The starting design is a 77-residue minibinder modelled against an ester cyclase from the Terrabacteria group.

Target sequence: MVSDLDAAHHELSLSTPTPRRHAMSSTQELKARARRLAEEVFGQGDLAVADELVSADYAHNVPGDQPTPGLAGLKEWVTLMHRTFPDFHVIVEDEIAEGDRVVQRLTTRGTHQGELLGVPPTGKKVSIPVIEINRVGPDGKFVEHWSSVDLLGLLQQLGALPTELSAQA

Starting binder sequence: MSGLTIPEWAEALFEAADRGDDERLDALADAYVSSDLDTEEGRLELVRLMLRYAGDTDEGLMAFAKAVVRIYNKRNQ

Predicted complex (target, then binder):
Amino acid sequence: MVSDLDAAHHELSLSTPTPRRHAMSSTQELKARARRLAEEVFGQGDLAVADELVSADYAHNVPGDQPTPGLAGLKEWVTLMHRTFPDFHVIVEDEIAEGDRVVQRLTTRGTHQGELLGVPPTGKKVSIPVIEINRVGPDGKFVEHWSSVDLLGLLQQLGALPTELSAQA
Amino acid sequence: MSGLTIPEWAEALFEAADRGDDERLDALADAYVSSDLDTEEGRLELVRLMLRYAGDTDEGLMAFAKAVVRIYNKRNQ
Repeated sequence: MVSDLDAAHHELSLSTPTPRRHAMSSTQELKARARRLAEEVFGQGDLAVADELVSADYAHNVPGDQPTPGLAGLKEWVTLMHRTFPDFHVIVEDEIAEGDRVVQRLTTRGTHQGELLGVPPTGKKVSIPVIEINRVGPDGKFVEHWSSVDLLGLLQQLGALPTELSAQA
Repeated sequence: MSGLTIPEWAEALFEAADRGDDERLDALADAYVSSDLDTEEGRLELVRLMLRYAGDTDEGLMAFAKAVVRIYNKRNQ
């Protein structure tokens, strides 16, 4: 789950379209849409919001095997995450937008209650940092993302990997 | 399987995971956890070696994770 040209009211009367309030900047709009993608789609499992925000041909650049491509794949991932972590939620720590891209530093949290990476439910609470990049297309929908996830930290928190991994002497 | 060393176990486990040979990976993990080398020190050495084989690629880290999880599951069944 999660306007820019507003110098307050200066050029309104020459426009022929319907009245407009001041639009958010394109950067602010992109951040707002990305926050909804993080918080509502991923964090709350709201698949209807995914239909609103994400292109049908959404490209996934995540570690591991790519299952189903596109929006359908995103929905499958979100569904799987909420089965695995019924209390899954996302905290947006930071957002930076430029051009057609937004970068988010996220913290994802949940209680491990379904199979994950082959590990049976452990009941452990996890808190995992994630870096996400999303690109918006011409219609304002997200068309592509890249993700970096702390896989080693996740496995350590699940108990599948020792916490004493030190550099080899 | 007498006589395998920790480096030989690490290489075999990592290669099976990297190839997607799940049946072989399962058999290797079962054999390792049944061996005299499945000690806290042996597991740590095994994990360190497999992590070095993974390098810095996503594919290598996923292979590493699969191998580690298979060993964990065999020990905790």

The binder meets the target with its third and fourth helices. On helix 3, L44, V47 and L51 rest against target P162, L165 and L152, respectively. On helix 4, D58 touches target P63, F64 lies against target L152 and L161, and V68 meets target A160 and L161. Farther along, V69 covers target G118 and V119, Y72 reaches target V119, G159 and A160, and N73 hydrogen-bonds to the backbone of target G118.

All structures and binding outcomes here are computer predictions, not measurements. Each design makes one or more swaps in the incumbent, the best binder so far.

Q: Does predicted binding rise after Y72→W?

A: No, it falls. The tyrosine on helix 4 lies against target loop residues V119, G159 and A160, whereas the tryptophan design cannot be placed reliably. The larger ring may fit poorly where these loops meet. The starting design remains the incumbent.

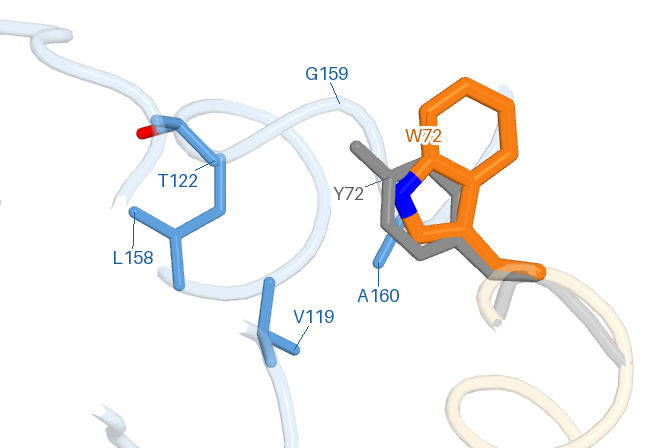
Y72→W is shown near target V119, G159 and A160, with the old side chain gray, the new one orange and target residues blue. In every panel, a dashed line is a polar contact in that particular model; only those that persist from model to model count as bonds in the text.

Q: Is the design with R48→Y and L61→A predicted to outperform the incumbent at binding?

A: No, it is predicted to underperform. R48 on helix 3 only grazes target E164, L165 and S166, and L61 on helix 4 brushes target L151. The new design has no dependable bound structure, and such light contacts do not explain the loss. Neither swap is kept.

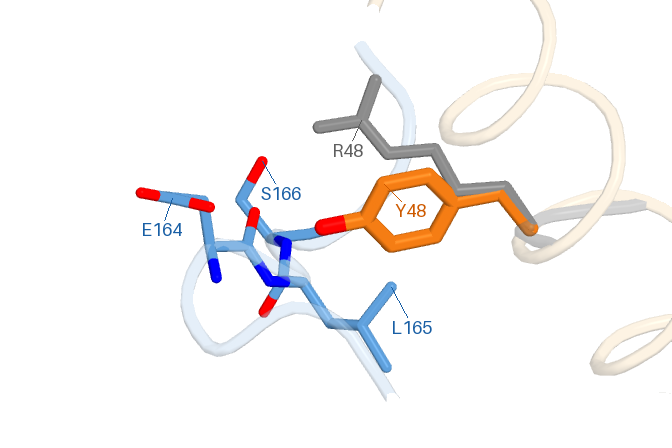
R48→Y is shown beside target E164, L165 and S166.

Q: Could you tell me whether D58→T with F64→D is likely to hurt the interaction?

A: Yes, the pair likely hurts it. On helix 4, D58 meets target P63 and F64 meets target L152 and L161; after the swaps, the binder's placement is uncertain. Putting a carboxylate against leucines is a plausible cost, though the two effects cannot be separated. The incumbent stays.

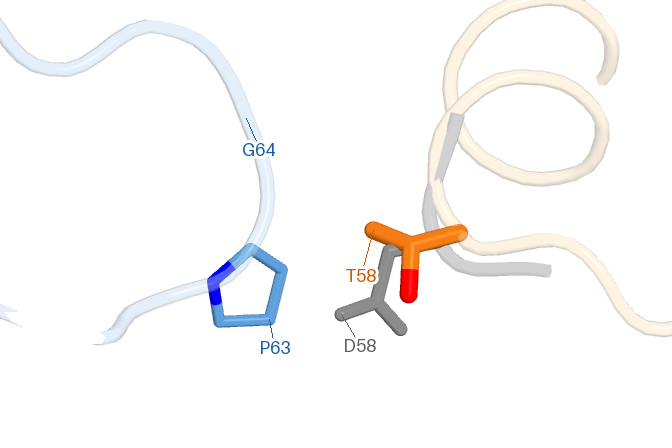
D58→T is shown beside target P63 and G64.

Q: Is L44→R with D58→Q expected to enhance or reduce affinity?

A: It is expected to do neither. On helix 3, position 44 trades leucine's contact with target P162 for arginine's contact with target E164. On helix 4, Q58 rests on target P63 as the aspartate does. One contact may compensate for the other at position 44. Neither swap carries forward.

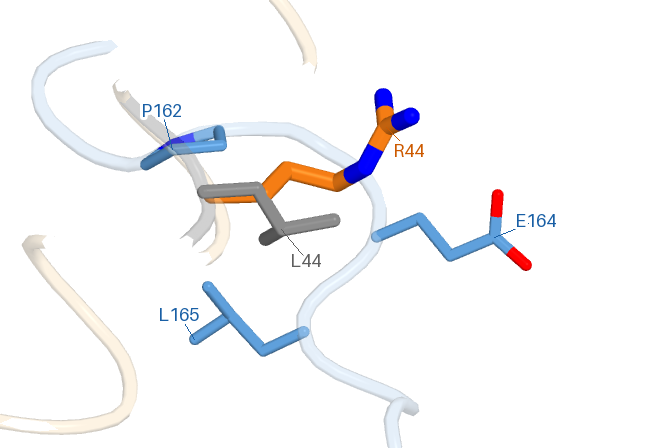
L44→R is shown with target P162, E164 and L165.

Q: Does computed binding rise after R52→S and V69→Y?

A: No, it falls. R52 on helix 3 has no lasting target contact, while V69 on helix 4 sits against target G118 and V119. No trustworthy complex emerges with the swaps, and both are dropped. Tyrosine may be too bulky beside that loop, although losing the arginine could also matter.

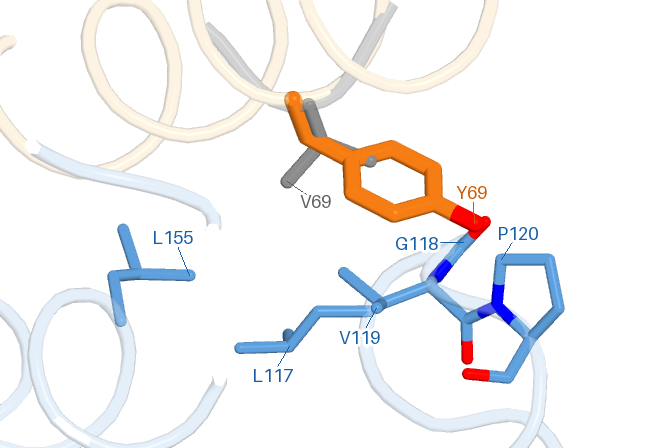
V69→Y is shown near target G118, V119, P120 and L155.

Q: Should the design with D36→G and L61→K outperform the incumbent at binding?

A: Yes, it is predicted to outperform. Binder position 36, in a loop, makes no steady target contact before or after, and K61 on helix 4 only skims target L151, as the leucine does. Elsewhere, binder R48 gains a hydrogen bond to the backbone of target E164. The swapped residues' own contacts do not explain the gain, which may be indirect. This design becomes the incumbent.

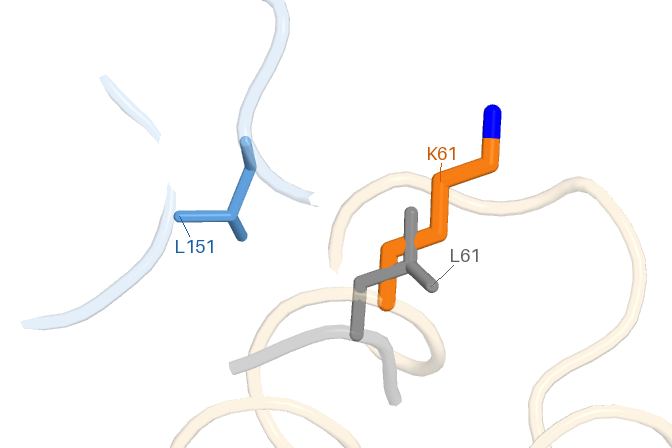
L61→K is shown beside target L151.

Q: Could you say whether F64→H is likely to hurt the interaction?

A: Yes, it likely does. In the incumbent, F64 on helix 4 leans on target L161, but with histidine the binder finds no clear seat. Histidine keeps a ring while adding polarity, so the loss suggests that a nonpolar surface matters here. The swap is discarded.

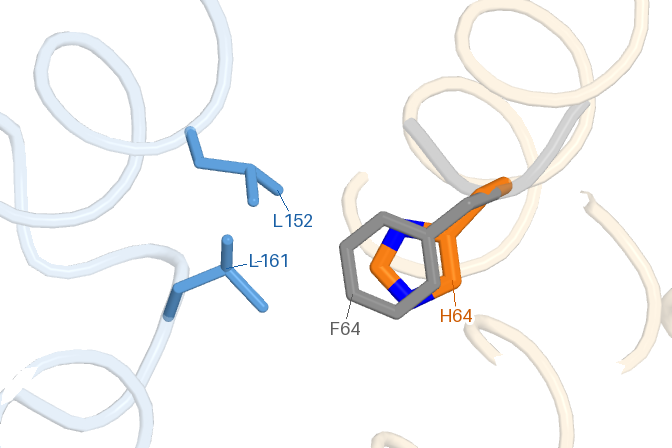
F64→H is shown with target L152 and L161.

Q: Is D58→E with Y72→K expected to enhance or reduce affinity?

A: It is expected to reduce it greatly. The incumbent's helix 4 touches target P63 through D58 and target V119, G159 and A160 through Y72; the new contacts cannot be assigned with confidence. A flexible, charged lysine may be a poor substitute for the flat ring, though the glutamate may contribute. The incumbent stands.

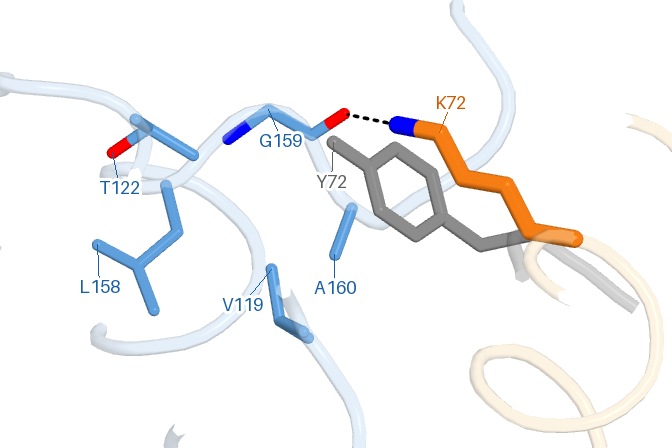
Y72→K is shown near target V119, G159 and A160.

Q: Does modelled binding rise after L44→F, V47→T and L51→M?

A: No, it falls sharply. All three sit on helix 3, where L44 meets target P162, V47 meets target L161, P162 and L165, and L51 grazes target L165. The altered binder has no reliable placement. Threonine's hydroxyl may suit this nonpolar patch poorly, or the other swaps may disturb the fit. None is kept.

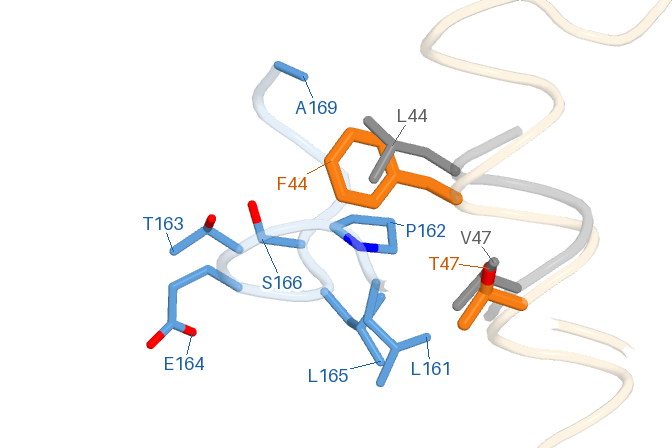
L44→F and V47→T are shown with target L161, P162, E164 and L165.

Q: Is the design with M62→Y and Y72→A predicted to bind better than the incumbent?

A: No, it is predicted to underperform by a wide margin. On helix 4, M62 touches target G64 and Y72 spans target V119, G159 and A160. How the new design sits is unresolved. Alanine probably cannot cover the surface that Y72 does, but this pair does not reveal what either swap does alone. The incumbent is unchanged.

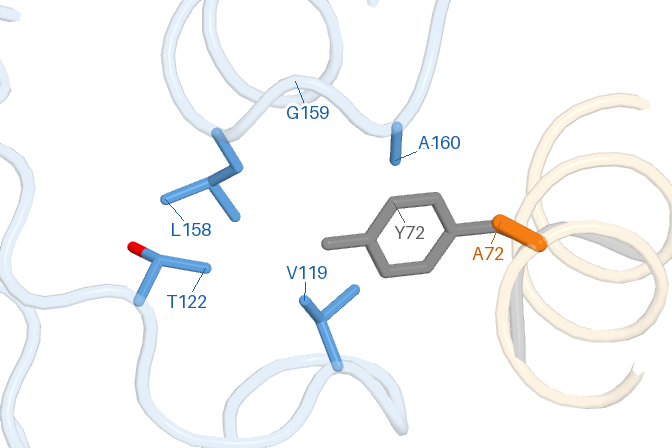
Y72→A is shown near target V119, G159 and A160.

Q: Would you let me know whether M62→E with R70→A is likely to hurt the interaction?

A: Yes, it likely hurts a great deal. Both positions are on helix 4, with M62 against target G64 and R70 making no steady target contact. The swaps leave no convincing bound arrangement and are rejected. A charge at position 62 may be costly to bury, or R70 may support the binder's own structure.

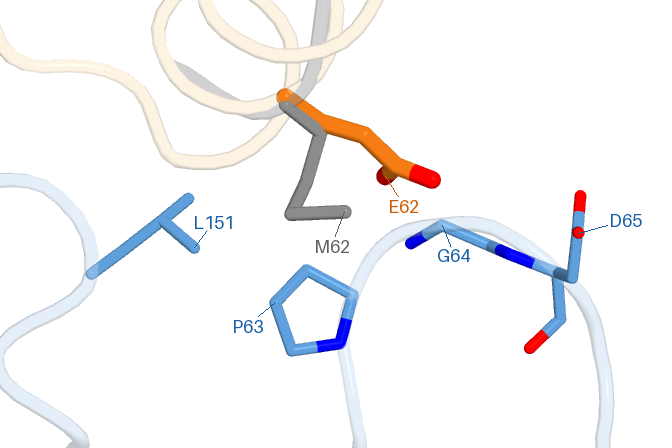
M62→E is shown with target P63, G64, D65 and L151.

Q: Is F64→E with Y72→R expected to be affinity-enhancing or affinity-reducing?

A: It is expected to be strongly reducing. Helix 4 gives up the F64 ring beside target L161 and the Y72 ring beside target V119, G159 and A160, and its position becomes uncertain. Both replacements bring charge to largely nonpolar surfaces, a likely mismatch, though each one's share is unknown. Neither is retained.

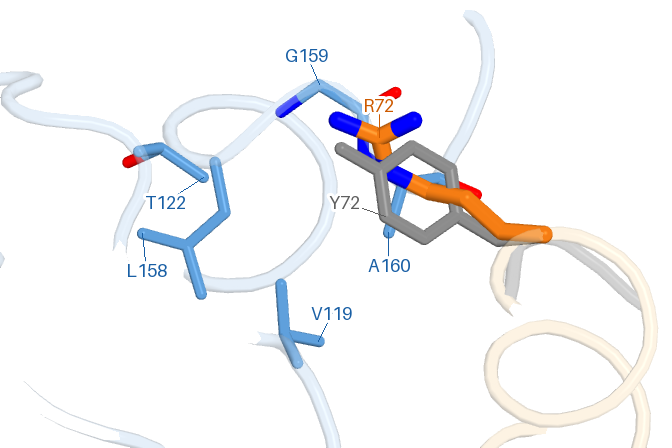
Y72→R is shown near target V119, G159 and A160.

Q: Does predicted binding rise after V47→Y?

A: Yes, it rises sharply. On helix 3, valine contacts target L161, P162 and L165, while tyrosine contacts target L161 and P162. Binder L44 gains contact with target E164, although binder R48 loses its hydrogen bond to that residue's backbone and binder Y72 loses touch with target V119. This lone swap earns the credit, perhaps because a broad ring covers the leucine and proline more fully than valine can. The design becomes the incumbent.

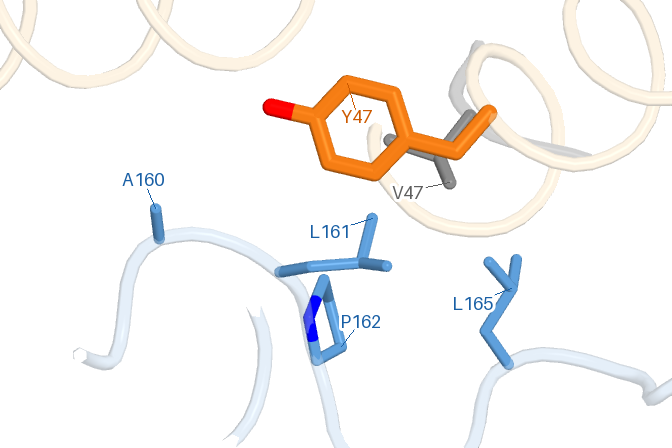
V47→Y is shown with target A160, L161, P162 and L165.

Q: Should the V68→L design outperform the incumbent at binding?

A: No, it is predicted to do far worse. V68 on helix 4 nestles against target L161, and the leucine design yields no dependable complex. Both side chains are nonpolar, so the likely problem is leucine's extra length or different branching in a tight space. Valine stays.

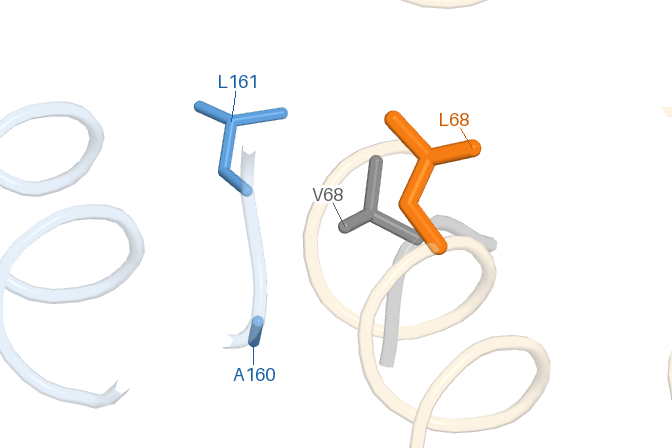
V68→L is shown beside target A160 and L161.

Q: Could you tell me whether D56→N with K61→L is likely to hurt the interaction?

A: No, the predicted interaction stays about the same. Binder loop position 56 has no steady target contact with either residue, and position 61 on helix 4 just brushes target L151 either way. Restoring the original leucine with little effect suggests that lysine is not essential here, though the accompanying swap clouds the comparison. The incumbent keeps D56 and K61.

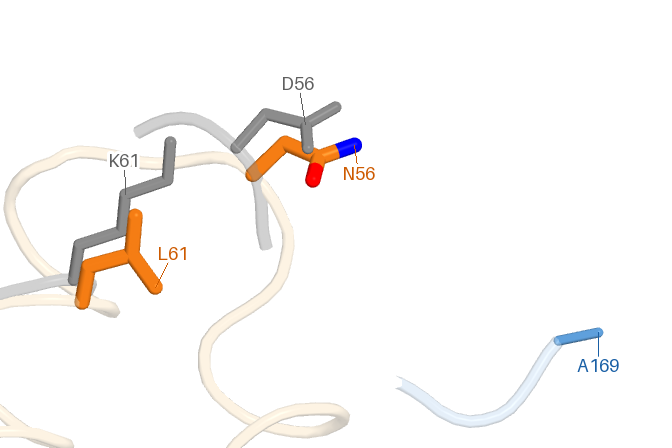
K61→L and D56→N are shown with target A169.

Q: Are R43→Q, M62→Y and F64→M together expected to enhance or reduce affinity?

A: They are expected to enhance it. On helix 3, R43 rests on target P162, which Q43 only grazes. On helix 4, M62 merely brushes target L151, whereas Y62 lies against target P63, G64 and L151. M64 keeps phenylalanine's contact with target L152 but not with target L161. Elsewhere, binder E59 gains a hydrogen bond to the backbone of target G64, binder K61 and V68 pick up target L152 and L155, respectively, and binder L51 loses target L152.

The wider reach of Y62 is a plausible contributor, but no swap is isolated. Its presence here also suggests that Y72→A drives the loss in the earlier pairing with M62→Y. All three swaps carry forward.

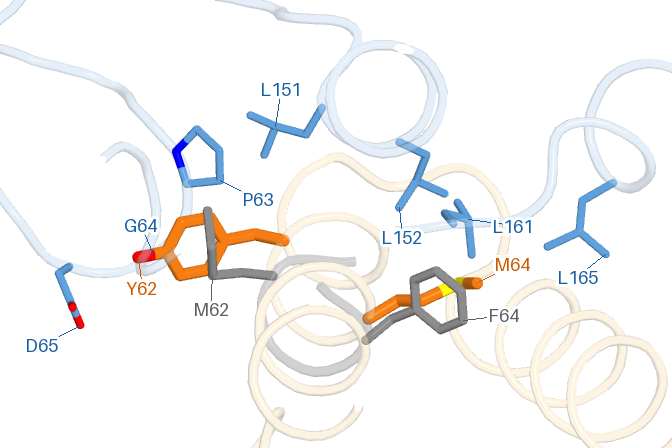
M62→Y and F64→M are shown with target P63, G64, L151, L152 and L161.

This last design is the best overall, with predicted binding far better than the start and a confidently modelled interface. It carries D36→G, R43→Q, V47→Y, L61→K, M62→Y and F64→M.

Final binder sequence: MSGLTIPEWAEALFEAADRGDDERLDALADAYVSSGLDTEEGQLELYRLMLRYAGDTDEGKYAMAKAVVRIYNKRNQ

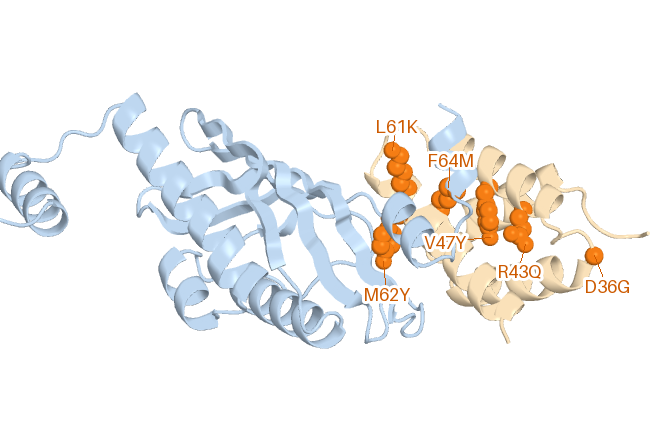
The whole final complex is shown with the target pale blue, the binder pale orange and side chains that differ from the start as orange spheres.

The predictions favor a binder that covers the target's leucine-rich surface and neighboring loops with closely fitting, mostly nonpolar side chains. On helix 3, the clearest preference is for tyrosine at 47, which in the final complex meets target L161, P162 and L165, with binder L44 and R48 alongside. On helix 4, they favor a nonpolar residue at 64, methionine or phenylalanine, near target L152; compact valine at 68 against target L155, A160 and L161; and tyrosine at 72 against target V119 and A160.

Support for binder Y62 by target P63, G64 and L151, and for binder V69 by target G118 and V119, comes only from combined swaps. Binder E59 and N73 flank this surface with hydrogen bonds to the backbones of target G64 and G118.

The predictions disfavor histidine at binder position 64, leucine at 68 and tryptophan at 72. Less directly, they argue against acidic residues at 62 or 64, a bulky ring at 69, and small or positively charged residues at 72. Extra bulk is favored only where the target appears to have room for it.